Side-chain changes in a nanobody against an aldehyde-activating protein

The surface covered by this nanobody consisted of strands and loops, where aromatic and aliphatic side chains lay beside glutamates and exposed backbone. It belonged to an aldehyde-activating protein from Gammaproteobacteria, and the sequence used may be one domain of that protein. Nothing here was measured: every structure and every effect on binding was predicted.

Target sequence: MQRSASCSCGQLTINVSGEPGFVVACNCLKCQKRTGSVFGVSAYFEDTQVDSVTGNATLFEKVSDSGNLSKRHFCPECGTTVYWQGASLPDKTGIAVGCFSDPNFPEPEMVVWTSSKHGWVTYPDAWLSSDTQEFDRSS

Starting binder: QLQLVESGGGLVQAGGSLRLSCTASGSSSGYGWFRQGPGKEREFVAYIIMFFNFTYYADSVKGRFTISRDNAKNTLYLQMNSLKSEDTAVYYCAAGRGRSDSNEAVWGKGTRVTVSS

The two are predicted to dock like this:
Amino acid sequence: MQRSASCSCGQLTINVSGEPGFVVACNCLKCQKRTGSVFGVSAYFEDTQVDSVTGNATLFEKVSDSGNLSKRHFCPECGTTVYWQGASLPDKTGIAVGCFSDPNFPEPEMVVWTSSKHGWVTYPDAWLSSDTQEFDRSS
Amino acid sequence: QLQLVESGGGLVQAGGSLRLSCTASGSSSGYGWFRQGPGKEREFVAYIIMFFNFTYYADSVKGRFTISRDNAKNTLYLQMNSLKSEDTAVYYCAAGRGRSDSNEAVWGKGTRVTVSS
């Protein structure tokens, strides 16, 4: 199955094949700032599932306190952040679920960082949820 | 249909250790441990996200508990060290997206852990 995610103006487009490997709703403050909203929904794909990227992206790079580089790609024309990569997630690409413009896109498997969730937001009770936090890479 | 069976619960003294097991009848996008203490809501303990091979833990158990998996046996483990009376609970294995078309979590029946002071 092929899917396209694009920015608001359409010029920055990322095309993927196959199903997302992980879909998550994240309430962390970084995801809130990235979306300009109260949470973000991210879909993660293997880099080998990325068929193409068309258009022009502006790169925002940030090095975390632990030294990990994070790369966020956004449209310079309309400002939409479409996809990202990080050293902590080698060989993976994250895509903003809203950029698929598909209300039938696979729903999140888990909701995380509920400790910074806006109090009026609720998620389906059947989802796994966590009030934390950083992934532990030791395993 | 994905099914989860926990084992390894029991009575242990504070400061002691215990290892819980959870055998899965199928595959899932991730596996975790949750617990419910007397009169409390079920709370998150630990999770493995299979896609990233990442683990993460509730703050209350970091450094004391270790989640792991044996893919050949399709078995999830929770190694619990330096146990405290606050760790007394029924421990549940859970899976996120499994072989079904639903993202609804799948739960085991639970295994009881009692930590005596």

Residues are numbered sequentially along each chain, without an antibody numbering scheme. Each step changed the parent sequence, meaning the best binder so far, and was compared with it.

1. The change F51→G removed a ring from the binder's second complementarity-determining region (CDR2), where it had rested against target G21, F22, Y44, F45, E46 and K92. With this change, the binder was predicted to bind less avidly. No reliable arrangement of the complex emerged, plausibly because glycine left that broad patch uncovered. F51 stayed.

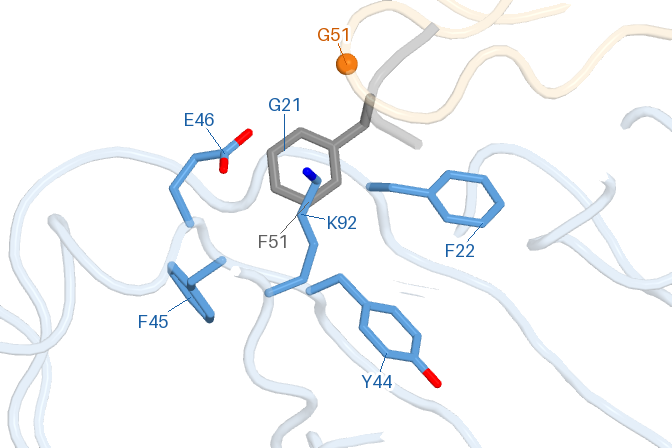
F51→G, with the old side chain in gray, the new residue in orange and target G21, F22, Y44, F45, E46 and K92 in blue. Dashes in these pictures mark polar contacts in a single prediction; the text goes by what most predictions agree on, which may be fewer bonds.

2. G98→R replaced a CDR3 glycine that had no consistent contact with the target. It rendered the binder more potent in predicted binding. The arginine formed a salt bridge with target E109 and a hydrogen bond to the backbone of P20, probably outweighing the loss of binder R97's contact with E109. R98 entered the parent sequence.

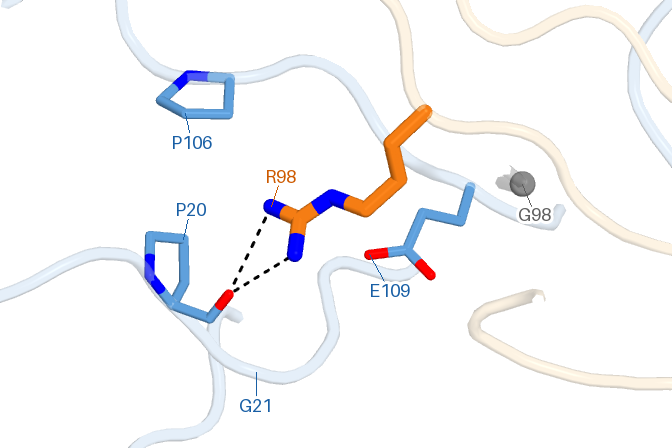
G98→R near target P20 and E109, with the old binder laid onto the new pose.

3. G96→I and N103→T came together in CDR3. G96 had grazed target L128, while N103 had lain against E107, P108 and E109, hydrogen-bonding to the first two. Swapping in the pair left a stronger predicted binder, and both were kept. I96 pressed against target E109 and L128, the backbone of T103 bonded to E107 and W127, and binder Y47 gained a hydrogen bond to E109. Better burial of L128 may have helped, but neither change could be credited alone.

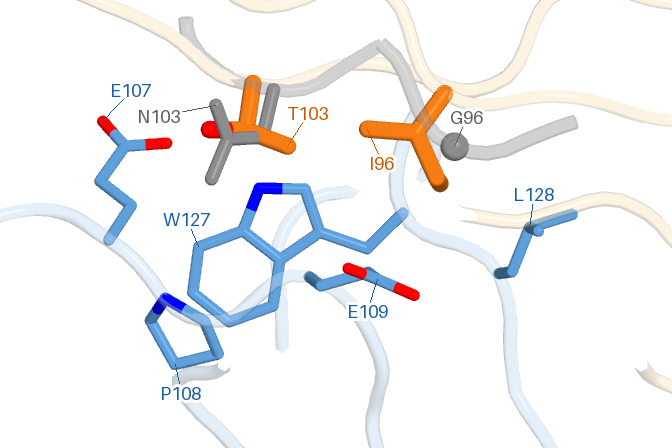
G96→I and N103→T with target E107, P108, E109, W127 and L128.

4. F52→I exchanged a CDR2 ring that touched target F22, Y44, L89 and K92 for a branched chain. When it was introduced, the prediction was much looser binding. Isoleucine reached F22, L89 and F135 but missed Y44 and K92, suggesting that a ring spanned this site better. F52 stayed.

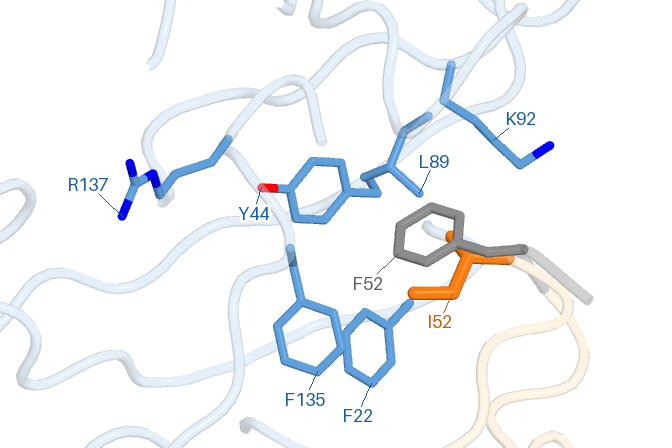
F52→I among target F22, Y44, L89, K92 and F135.

5. F52→V shortened the same residue, and R98→H replaced an arginine that by then only brushed target V23, E107 and E109. With both, the binder was expected to bind far less avidly. V52 retained only F22 and L89, H98 lay against E109, and the binder shifted on the target. Losing the ring was a likely contributor, given step 4, though histidine's share was unknown. Neither change was kept.

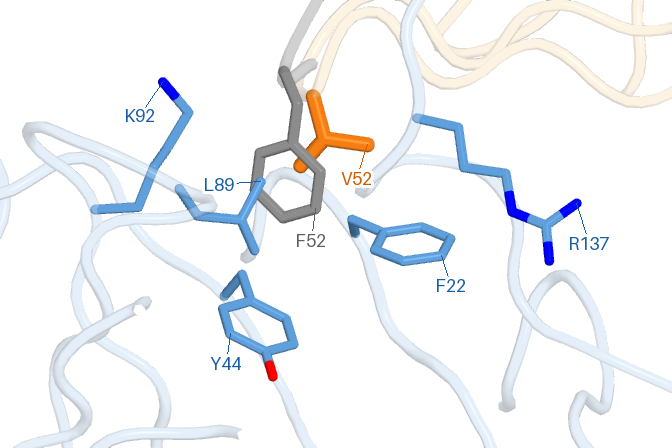
F52→V among target F22, Y44, L89 and K92.

6. T103→S removed a methyl group from the CDR3 residue whose backbone bonded to target E107 and W127. It rendered the modelled binder less potent at binding. Serine held E107 but not W127, and binder Y47 lost its hydrogen bond to E109. Threonine's branch may have steadied the loop, and T103 remained.

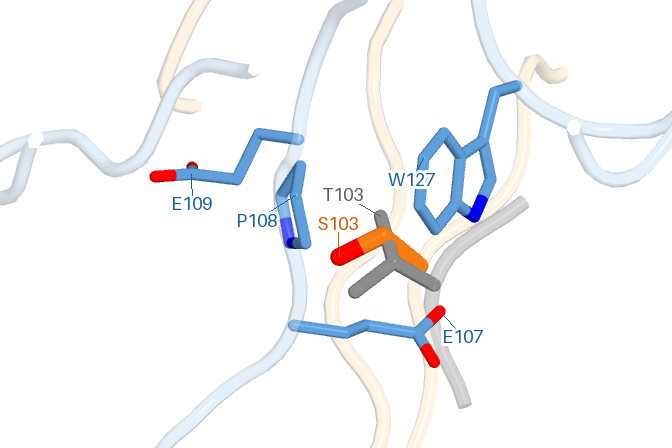
T103→S beside target E107, P108, E109 and W127.

7. F52→W enlarged the ring lying against target F22, Y44, L89 and K92. Swapping it in left a far weaker predicted binder. Tryptophan gave up L89, reached G21 and hydrogen-bonded to E46, while binder F51 lost target F22 and Y44. The larger ring apparently gained its contacts at its neighbour's expense, and it was discarded.

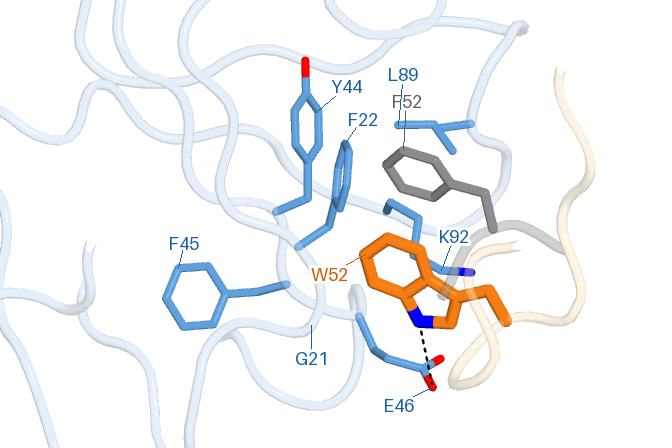
F52→W with target G21, F22, Y44, E46 and K92.

8. D101→T replaced a CDR3 aspartate that scarcely reached target E107. On its introduction, computed binding tightened. Threonine settled against target N104, F105 and P106 and formed a backbone-to-backbone hydrogen bond with E107, while binder T103 gained bonds to the backbone of E107 and P108. Removing a negative charge near a glutamate probably let the two loops approach. T101 joined the parent sequence.

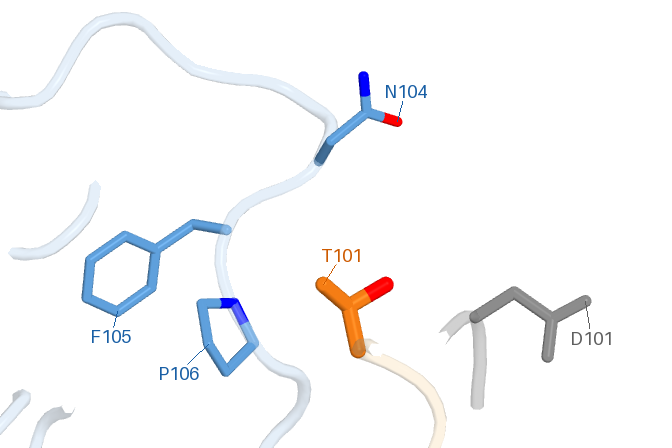
D101→T near target N104, F105 and P106, with the old binder laid onto the new pose.

9. G30→N added a polar side chain in CDR1, where glycine had only skimmed target E109. With it, the binder was predicted to bind much less avidly. Asparagine hydrogen-bonded to E109, but the binder moved, and its S29, F34 and F44 lost contacts with E109, M110 and L128, respectively. The new bond seemingly could not repay that disruption, so G30 stayed.

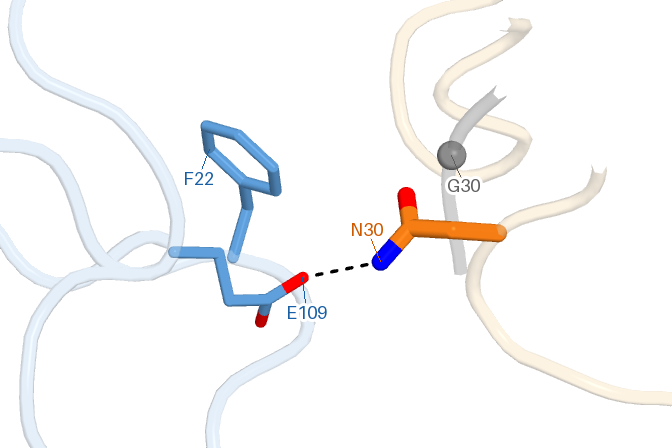
G30→N beside target F22 and E109.

10. G30→I put a hydrophobic side chain at the same position near target E109. It rendered the binder neither clearly more nor less potent in the prediction. Isoleucine touched F22, E109, M110 and L128, but binder F44 lost its packing and Y47 its hydrogen bond. There was evidently room for a side chain, yet gains and losses appeared to cancel. The parent sequence stood.

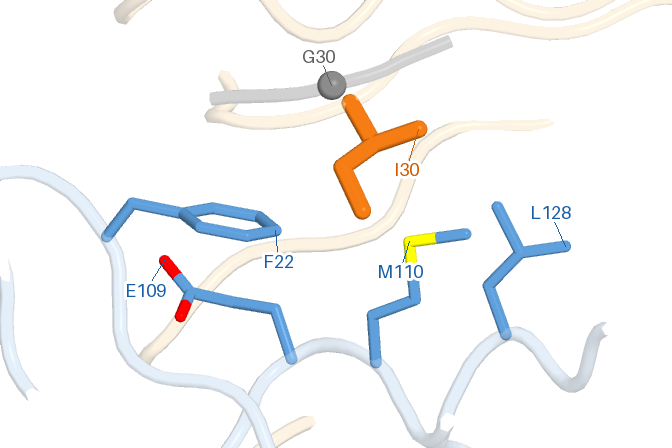
G30→I among target F22, E109, M110 and L128.

11. A105→L enlarged a CDR3 alanine that touched target L128 and paired its backbone with that of A126. Swapping in leucine left a much weaker binder in the model. Both interactions gave way to a glancing contact with A126, despite new backbone bonds from CDR2 to target D136 and S138. The bulk probably held the chains apart at A126, and A105 was retained.

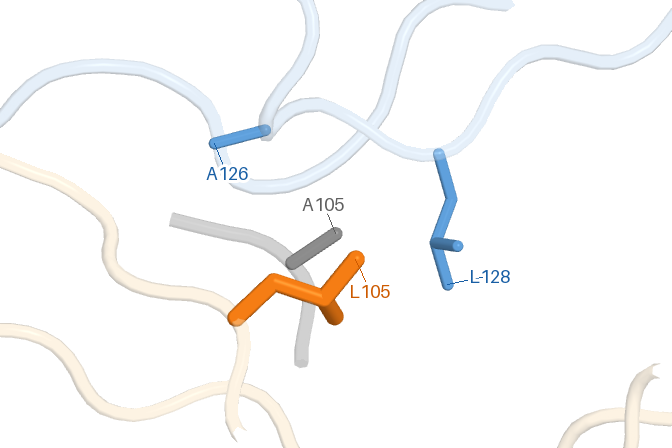
A105→L beside target A126 and L128.

12. T103→M replaced a threonine that now bonded to the backbone of target E107 and P108 and rested against P108 and E109. When methionine was introduced, predicted binding became far looser. It touched E107 and E109 and kept a bond through its own backbone, but had no hydroxyl to offer. Together with step 6, this suggested a need for both hydroxyl and branch. T103 stayed.

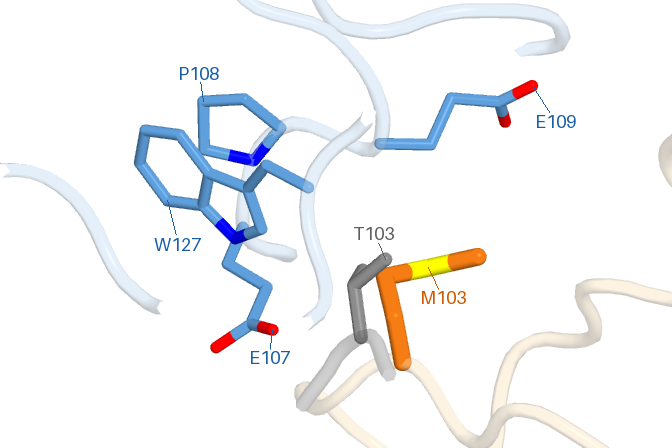
T103→M beside target E107, P108, E109 and W127.

13. I49→Y placed a large ring in CDR2, where isoleucine had touched target F22. With tyrosine, the binder was expected to bind far less avidly. The complex could not be modelled with confidence, so crowding near F22 remained only a guess. The change was dropped.

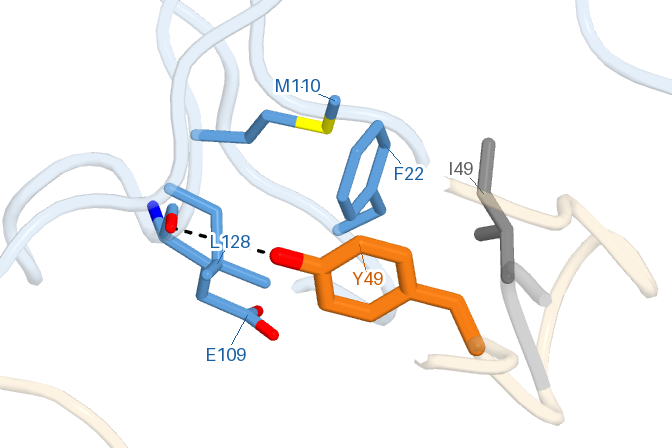
I49→Y with target F22, E109, M110 and L128.

14. Y47→L altered the residue at the edge of CDR2 that lay against target E109, M110 and L128 and hydrogen-bonded to E109. It rendered the binder much less potent in computed binding. Leucine kept only M110, presumably because it lacked both the ring's reach and the hydroxyl. Y47 remained.

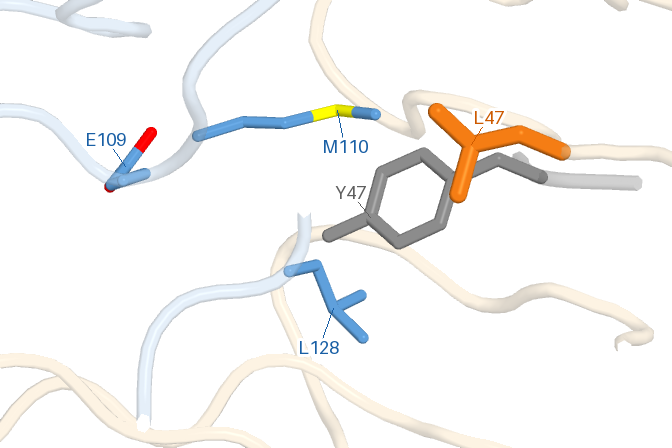
Y47→L beside target E109, M110 and L128.

15. F54→Y in CDR2 was paired with E104→L in CDR3. F54 had rested on target F135, and E104 had lightly touched A126. Swapping in both left a far weaker predicted binder. Each new residue packed against the same partner, but the binder shifted, losing F44's packing and Y47's hydrogen bond. The local contacts did not explain the shift or show which change caused it. Both were dropped.

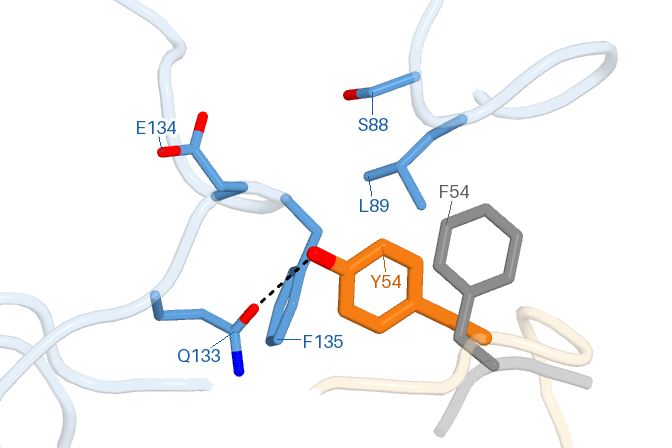
F54→Y near target L89, Q133, E134 and F135.

16. F51→H put a smaller, more polar ring where phenylalanine had covered target G21, F22, Y44, F45, E46 and K92. Once it was introduced, modelled binding loosened greatly. Histidine touched only G21, while binder F52 moved onto the vacated patch and abandoned L89 and F135. As in step 1, the site seemed to require a broad hydrophobic ring, and F51 stayed.

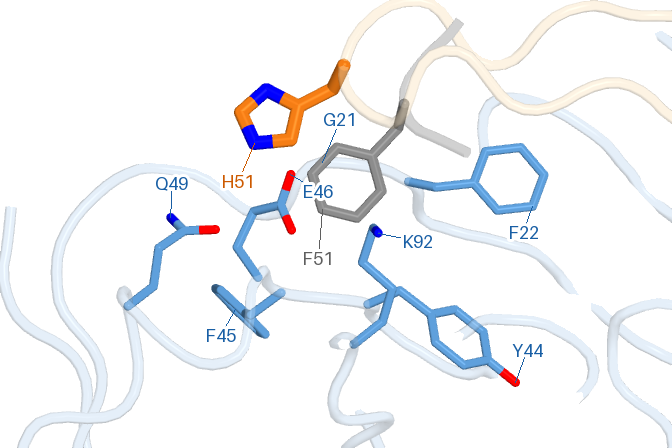
F51→H among target G21, F22, Y44, F45, E46 and K92.

The best design was the parent sequence from step 8, carrying G96→I, G98→R, D101→T and N103→T, all in CDR3. It was predicted to bind far better than the starting binder, and its interface was modelled with confidence.

Final binder: QLQLVESGGGLVQAGGSLRLSCTASGSSSGYGWFRQGPGKEREFVAYIIMFFNFTYYADSVKGRFTISRDNAKNTLYLQMNSLKSEDTAVYYCAAIRRRSTSTEAVWGKGTRVTVSS

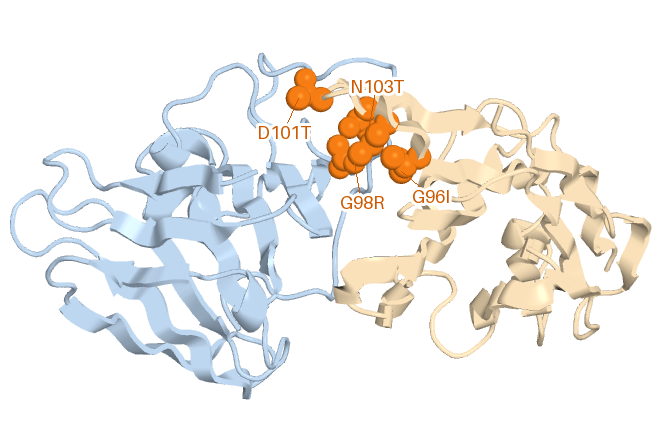
The final complex, with the target in pale blue, the binder in pale orange and side chains that differ from the start as orange spheres.

The predictions favored phenylalanine at binder positions 51 and 52, covering the target strands around F22 and Y44, with isoleucine beside them at 49. They also favored tyrosine at 47, which combined packing against target M110 and L128 with a hydrogen bond to E109. Binder F34, A94, I96, A105 and W107 completed a hydrophobic surround for L128.

Along the target loop from N104 to E109, the predictions favored threonines at binder positions 101 and 103, small, uncharged residues that allowed hydrogen bonding to the target backbone. Arginine was preferred to glycine at 98, although its initial salt bridge gave way to a bond with the backbone of E107. Alanine at 105 preserved the backbone pairing with target A126.

The changes to avoid, on these predictions, were added bulk at 49, 52, 103 or 105, smaller side chains at 47, 51, 52 or 103, asparagine at 30, and the pairing of Y54 with L104. A new contact was seldom enough when it displaced those that already carried the interface.